The target was a TIR domain-containing protein from Flavobacteriaceae, possibly a single domain of it.

Target sequence: MKIFVSYTTRDRNITRELLLKLYNELSEFETVYIDLIHNDSENKQKRVFDELESADQVVLIETESVYDSGWVKIELESAKILKKDIIKIPYNELIEFLKAEKSQWLTMYIENRRNSNKFKAFG

Starting minibinder sequence: SDEAERQYQAFKREAERLITEAAERAGGIHTAEQIRAKIEEVLARYRLARQILEDIMVEEGIEGEEARERIKEALALLGPLALRYAVPQLLAAQ

Modelled complex:
């Protein structure tokens, strides 16, 4: 399964080190695209849309300013256009999952959200 | 701008054509209201994407022709994708 990770560096707690840890934990089971790590093409916009189209789902790291980022907004809108699932992870929960003794909980969290996103409440 | 409006109208004509054609190929099971609603859903997504792209240009400090060109290129990629994923829903593709 391919994951596109959406985040904003407007929040200083989103660092390259954090994103590398996330990449390492997920890449055992998933193909992961993180724009800051996975180097750029000459056409950065096209690369982002190509990676979103090929992704199975989007994982959004929820930090204080994430919904104010234009790039995050277009990534989320594009995901909706492309009918991609969006899985949101609050920053505080992500940090807990990335601790060595809890790394497997990140995979379980993502899988539980995949199943929850497919569940439709009868309204 | 006039160019952005022409691009939108071209997309609108293509969306209307493709969505109407898909509804006919599905055997006429869709009402006119359902077809119009699907078209408007796709157009609303396009317009929202354009607004967000404009906000990105401001955020990045990109102005003038460069901004218009980047928005045009992004929408030229996103528009066809929106139609590619909308049309199978009318054909009962699962």

All structures here were predicted, and the effect of each substitution was inferred from those predictions rather than measured.

Trial 1 made Ala49Met in helix 2 of the binder, which ranked about the same as the starting design. Alanine had only grazed target Ile74 and Glu77, whereas the longer methionine lay against target Ile74 and Ile81. The added hydrophobic contact brought no evident gain, and the start remained the running best.

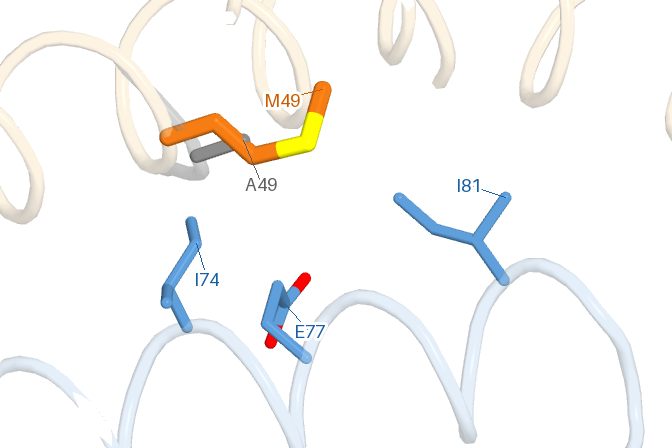
Ala49Met beside target Ile74, Glu77 and Ile81, with the old side chain in gray, the new one in orange and target residues in blue. Each close-up shows one of several predicted models, with close polar atoms joined by dashes; only those that persist from model to model count as bonds in the text.

In trial 2, Arg84Glu in binder helix 3 ranked far worse. The arginine had formed a salt bridge with target Glu53. The variant could not be placed with confidence, so its contacts were unknown, but setting one negative charge opposite another was a likely cause.

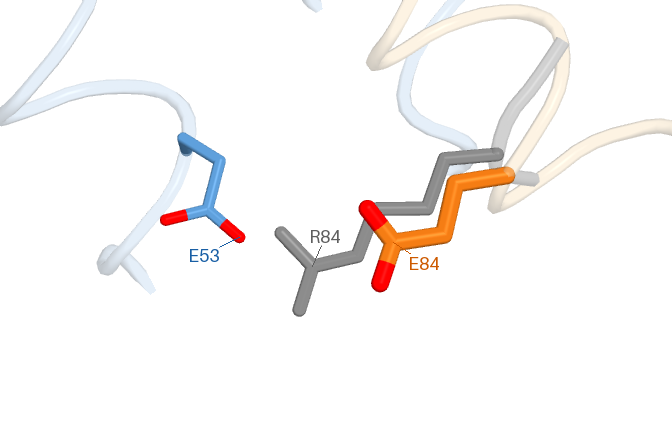
Arg84Glu shown with target Glu53.

Leu78Val, also in helix 3, was expected to hurt badly in trial 3. The leucine had rested on target Phe49, and the valine variant gave no reliable binding pose. Valine is shorter and less favorable in a helix, so it may have fitted poorly against the aromatic ring despite being hydrophobic.

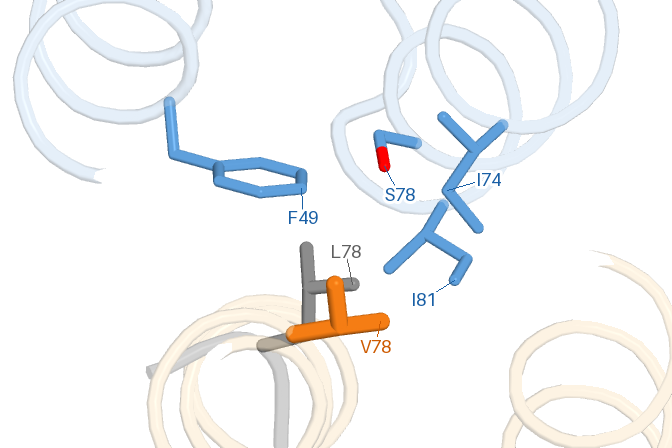
Leu78Val among target Phe49, Ile74, Ser78 and Ile81.

Trial 4 combined Arg45Phe/Leu48Arg in helix 2 and ranked far better. Binder Arg45 had paired with target Glu77 and touched target Ile81, while Leu48 had leaned on the same glutamate. Now Phe45 covered target Glu77, Ser78 and Ile81, and Arg48 both lay against Glu77 and took over the salt bridge. Nearby, binder Glu41 gained contact with target Ile81, and binder Ile52 shifted from target Glu77 to Gly70. Binder Ile56 left target Ile74, and Glu59 lost its hydrogen bond to the target Gly70 backbone. The pair plausibly broadened the packing while preserving the charge pairing, though neither substitution was tested alone. Both were carried into the running best.

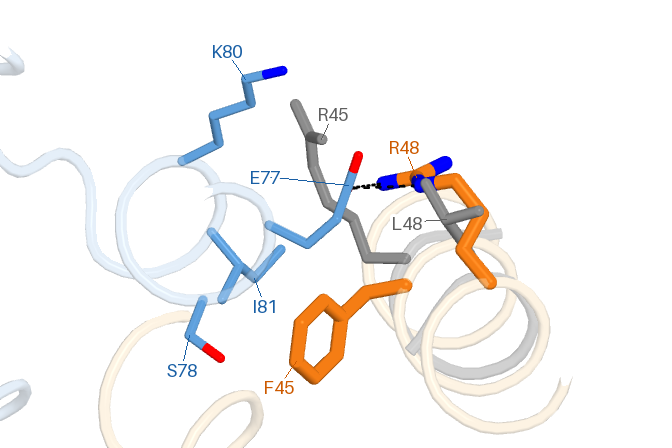
Arg45Phe/Leu48Arg with target Glu77, Ser78, Lys80 and Ile81.

With Asp55Glu in helix 2, trial 5 left the ranking essentially unchanged. Aspartate had made no lasting contact, and the longer glutamate reached target Lys73 to form a salt bridge. Such pairs can gain little when water competes for the charges, which may have applied here. The substitution was not kept.

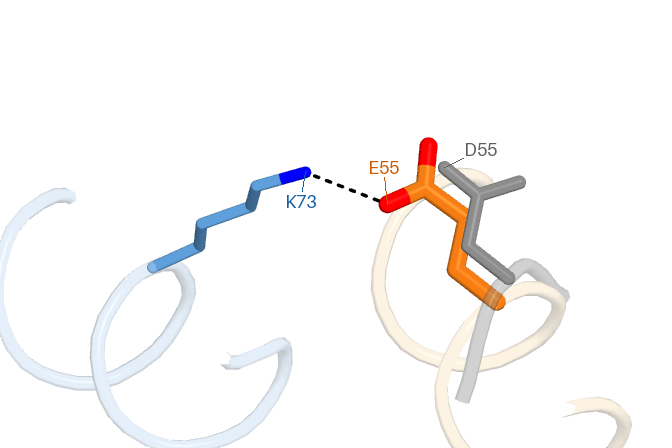
Asp55Glu next to target Lys73.

Trial 6, Leu78His, ranked far below the running best. Histidine touched target Phe49 and Ile74, just as leucine had. Binder Leu77 gained contact with target Gln45 and binder Leu81 with target Phe49 and Ser78, but Glu41 lost both target Ile81 and its salt bridge to target Lys83. A polar ring probably suited this hydrophobic patch poorly and may have shifted the binder.

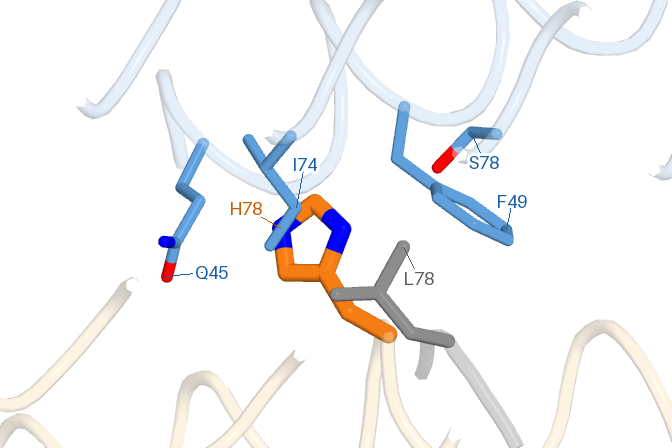
Leu78His amid target Gln45, Phe49, Ile74 and Ser78.

Ile52Leu in helix 2 was expected neither to help nor to hurt in trial 7, and was set aside. Leucine retained the contacts with target Lys73 and Ile74 but not Gly70. Target Ile74 also gained binder Ile56 as a neighbor and lost binder Leu78, suggesting a roughly even exchange of packing.

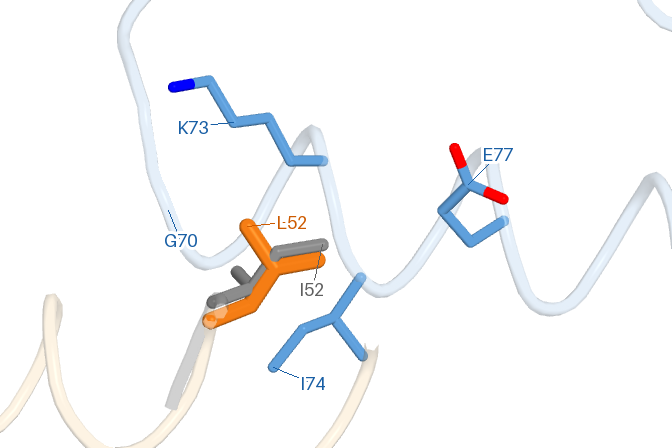
Ile52Leu with target Gly70, Lys73, Ile74 and Glu77.

Trial 8 introduced Phe45Gln/Arg48Asn, which ranked far worse. Of the ring's three target partners, glutamine kept only Ile81, and asparagine offered target Glu77 a hydrogen bond in place of a salt bridge. Binder Glu41 lost target Ile81 and Lys83, although the contacts that Ile52, Ile56 and Glu59 had given up in trial 4 returned. Reduced packing and lost charge pairing could both have contributed.

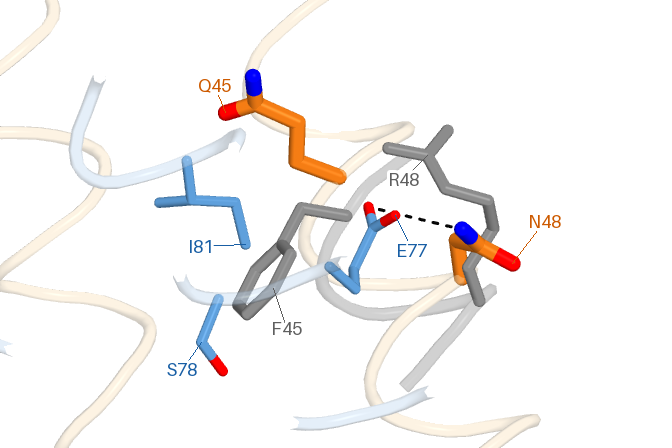
Phe45Gln/Arg48Asn beside target Glu77, Ser78 and Ile81.

In trial 9, Phe45Val/Ile56Ser was expected to hurt greatly. Binder Phe45 had covered target Glu77, Ser78 and Ile81, and Ile56, further along helix 2, had sat against target Gly70 and Trp71. No trustworthy pose emerged for the variant. Both substitutions removed hydrophobic surface, so the loss could not be assigned to either one.

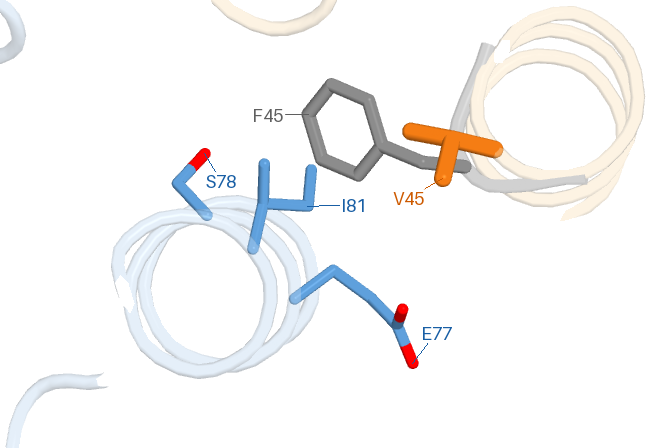
Phe45Val with target Glu77, Ser78 and Ile81.

Arg84Pro ranked worse in trial 10. The salt bridge to target Glu53 disappeared, and proline made no consistent contact in its place. Proline may also have distorted helix 3, but together with Arg84Glu the result pointed to the value of a positive side chain here.

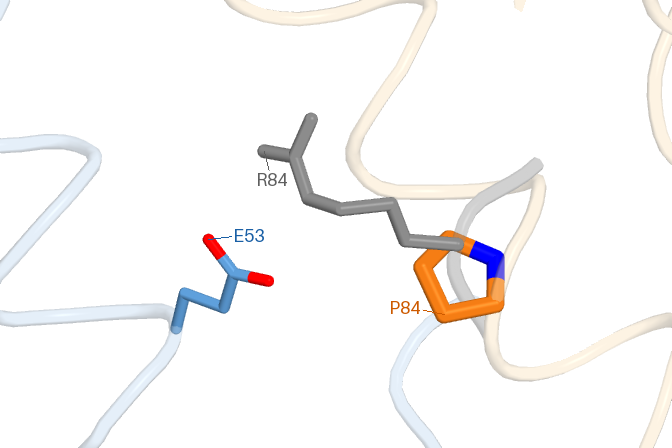
Arg84Pro shown with target Glu53.

Trial 11 paired Leu78Ser/Arg84Gln, and the design ranked far worse. Serine still touched target Phe49 but no longer reached target Ile74. Glutamine lay against target Glu53 and hydrogen-bonded to it, without arginine's charge. Both positions had been sensitive to single substitutions, so either or both could have been responsible.

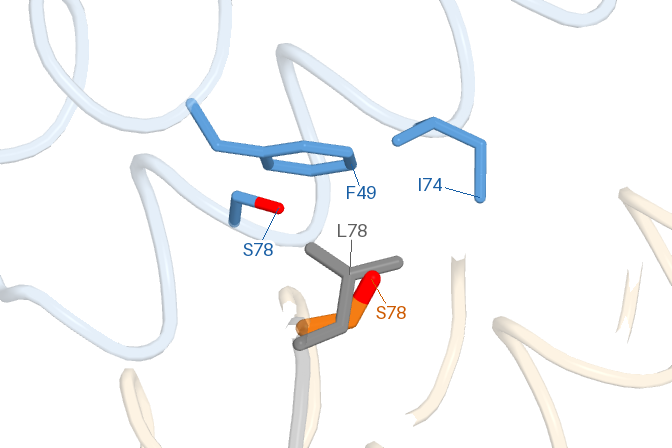
Leu78Ser near target Phe49, Ile74 and Ser78.

Leu81Met/Ala82Val in helix 3 ranked level with the running best in trial 12. Methionine met target Glu53 and Leu82 as leucine had, and valine met target Ile81 as alanine had. Similar chemistry with the same partners fitted the neutral result, and neither substitution was retained.

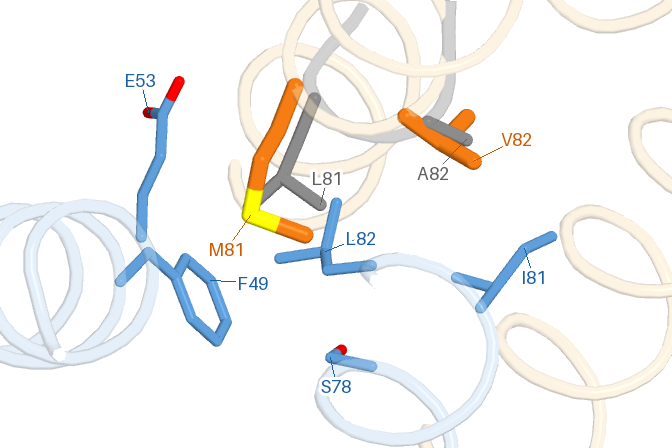
Leu81Met/Ala82Val with target Phe49, Glu53, Ser78, Ile81 and Leu82.

Trial 13 tested Phe45Tyr/Arg70Gln, with little expected effect. Tyrosine preserved the ring's packing and added a hydrogen bond to target Ser78, while binder Leu53 gained contact with target Trp71. In helix 3, Arg70 had only brushed target Gln45, and its replacement found no stable partner. Either aromatic ring seemed acceptable at binder position 45, but the running best stayed as it was.

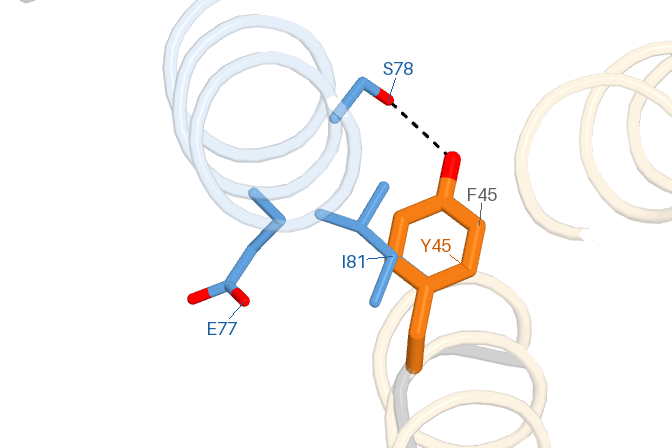
Phe45Tyr beside target Glu77, Ser78 and Ile81.

In trial 14, Leu77Trp in helix 3 was expected to hurt. Leucine had touched target Lys46 and Phe49, whereas tryptophan kept only Lys46. A backbone hydrogen bond appeared between binder Arg70 and target Gln45, but evidently did not compensate. The bulky indole may have been unable to sit against the target's aromatic ring as leucine did.

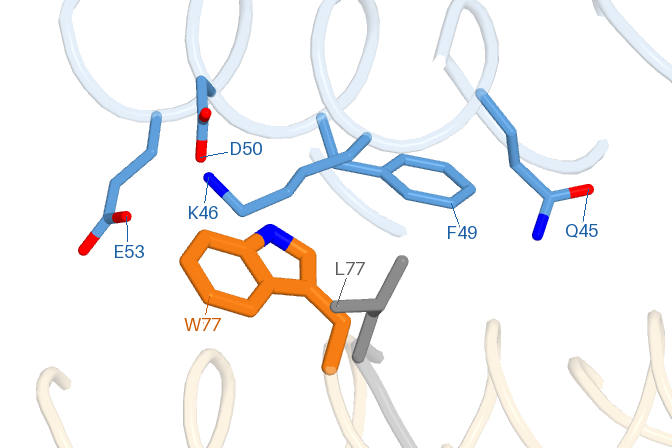
Leu77Trp among target Gln45, Lys46, Phe49, Asp50 and Glu53.

Trial 15 made Ala74Asn in helix 3, which ranked better. Alanine had made only glancing contact with target Gln45 and Phe49. Asparagine instead lay against target Trp71, which binder Leu53 now touched as well. Fuller coverage of that tryptophan was a plausible reason, although the Leu53 contact had also appeared in trial 13 without a gain. Asn74 joined Phe45 and Arg48 in the running best.

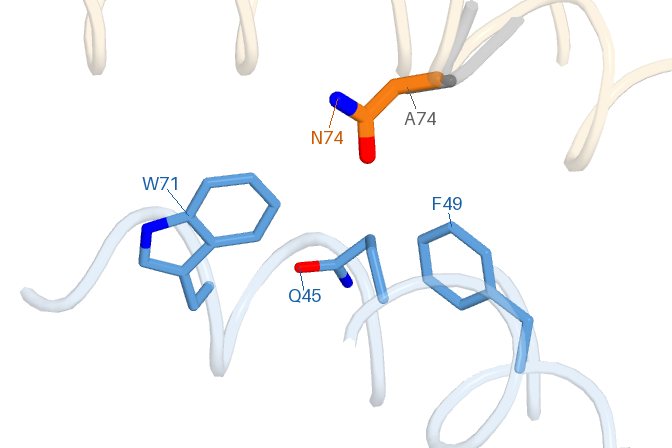
Ala74Asn with target Gln45, Phe49 and Trp71.

Ile52Arg/Tyr85Asn made no appreciable difference to the ranking in trial 16 and was not adopted. Arg52 kept isoleucine's contacts with target Lys73 and Ile74 but lost Gly70. It formed a salt bridge with target Glu77 while bringing its positive charge close to that of Lys73. In helix 3, Tyr85 had rested on target Leu82 and Lys83, whereas asparagine kept Leu82 and hydrogen-bonded to target Glu53. Gains and losses may have canceled.

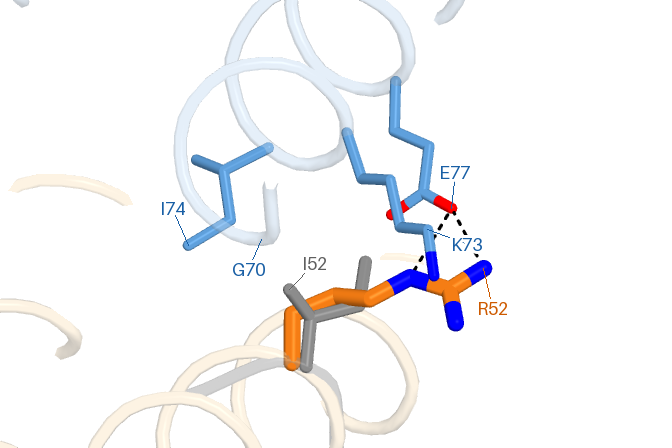
Ile52Arg near target Gly70, Lys73, Ile74 and Glu77.

Trial 17, Lys12Leu/Arg68Glu, ranked about the same and was not carried forward. These binder positions, in helices 1 and 3 respectively, had no persistent contact with the target before or after, which probably explained the tolerance for removing one charge and reversing another.

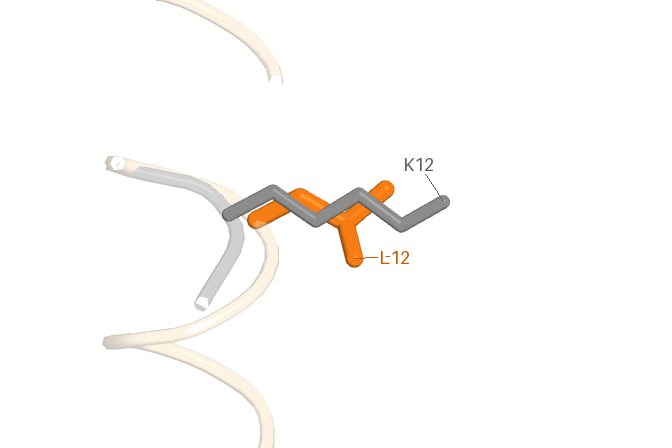
Lys12Leu, with no target residue near enough to be drawn.

Arg70Gln on its own was expected to be neutral in trial 18. Neither side chain engaged the target consistently in this background, in keeping with the neutral pair in trial 13. The binder kept its arginine.

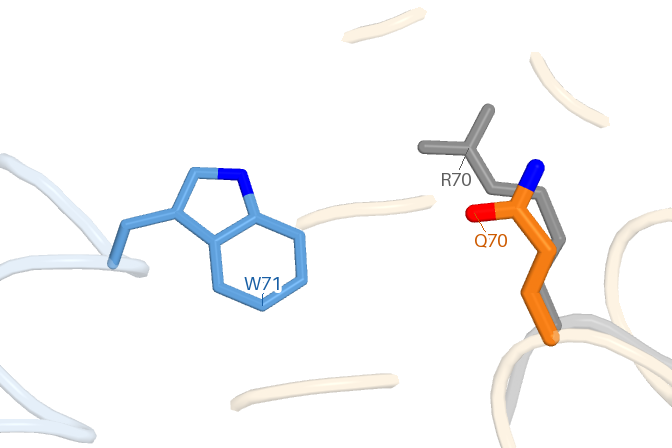
Arg70Gln shown with target Trp71.

Trial 19 applied Ala49Met to the running best, and the two ranked about equally. Alanine had scarcely reached target Ile74, while methionine packed against target Ile74 and Glu77. Binder Arg48 lost its packing and salt bridge with that glutamate, and binder Ala82 lost target Ile81. The new contacts may have offset those losses, or the lost ones may have mattered little. The methionine was not kept.

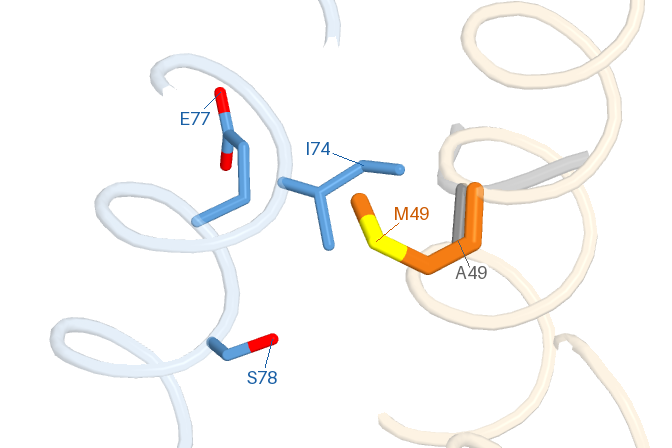
Ala49Met beside target Ile74, Glu77 and Ser78.

The best design overall carried Arg45Phe/Leu48Arg/Ala74Asn. It ranked far better than the start, and its interface was predicted with confidence.

Final sequence: SDEAERQYQAFKREAERLITEAAERAGGIHTAEQIRAKIEEVLAFYRRARQILEDIMVEEGIEGEEARERIKENLALLGPLALRYAVPQLLAAQ

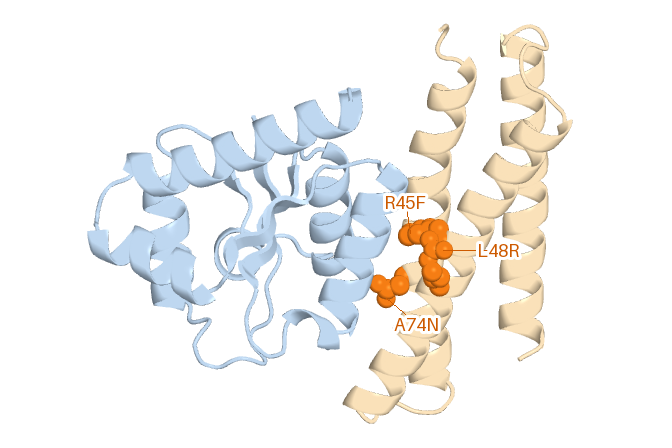
The whole final complex, with the target in pale blue, the binder in pale orange and the side chains that differ from the start as orange spheres.

On binder helix 2, the predictions favored an aromatic residue at position 45, spread over target Glu77, Ser78 and Ile81, together with Arg48 to pair with Glu77. On helix 3, they favored Leu77 and Leu78 against target Phe49, Arg84 opposite target Glu53, and asparagine over alanine at position 74, beside target Trp71. Binder Ile52, Leu53 and Ile56 supplied further packing across target Gly70, Trp71, Lys73 and Ile74, with some latitude at position 52. Binder Glu41, Glu59 and Glu60 made polar contacts with target Lys83, Arg10 and Trp71 respectively, but were never varied.

The predictions disfavored a shorter or polar side chain at binder position 78, tryptophan at 77, and glutamate or proline at 84. They also disfavored giving up the ring at 45 along with either Arg48 or Ile56. Extra contacts from Met49 or Glu55 brought no predicted benefit, so matching the chemistry at the sensitive positions appeared to matter more than adding contacts elsewhere.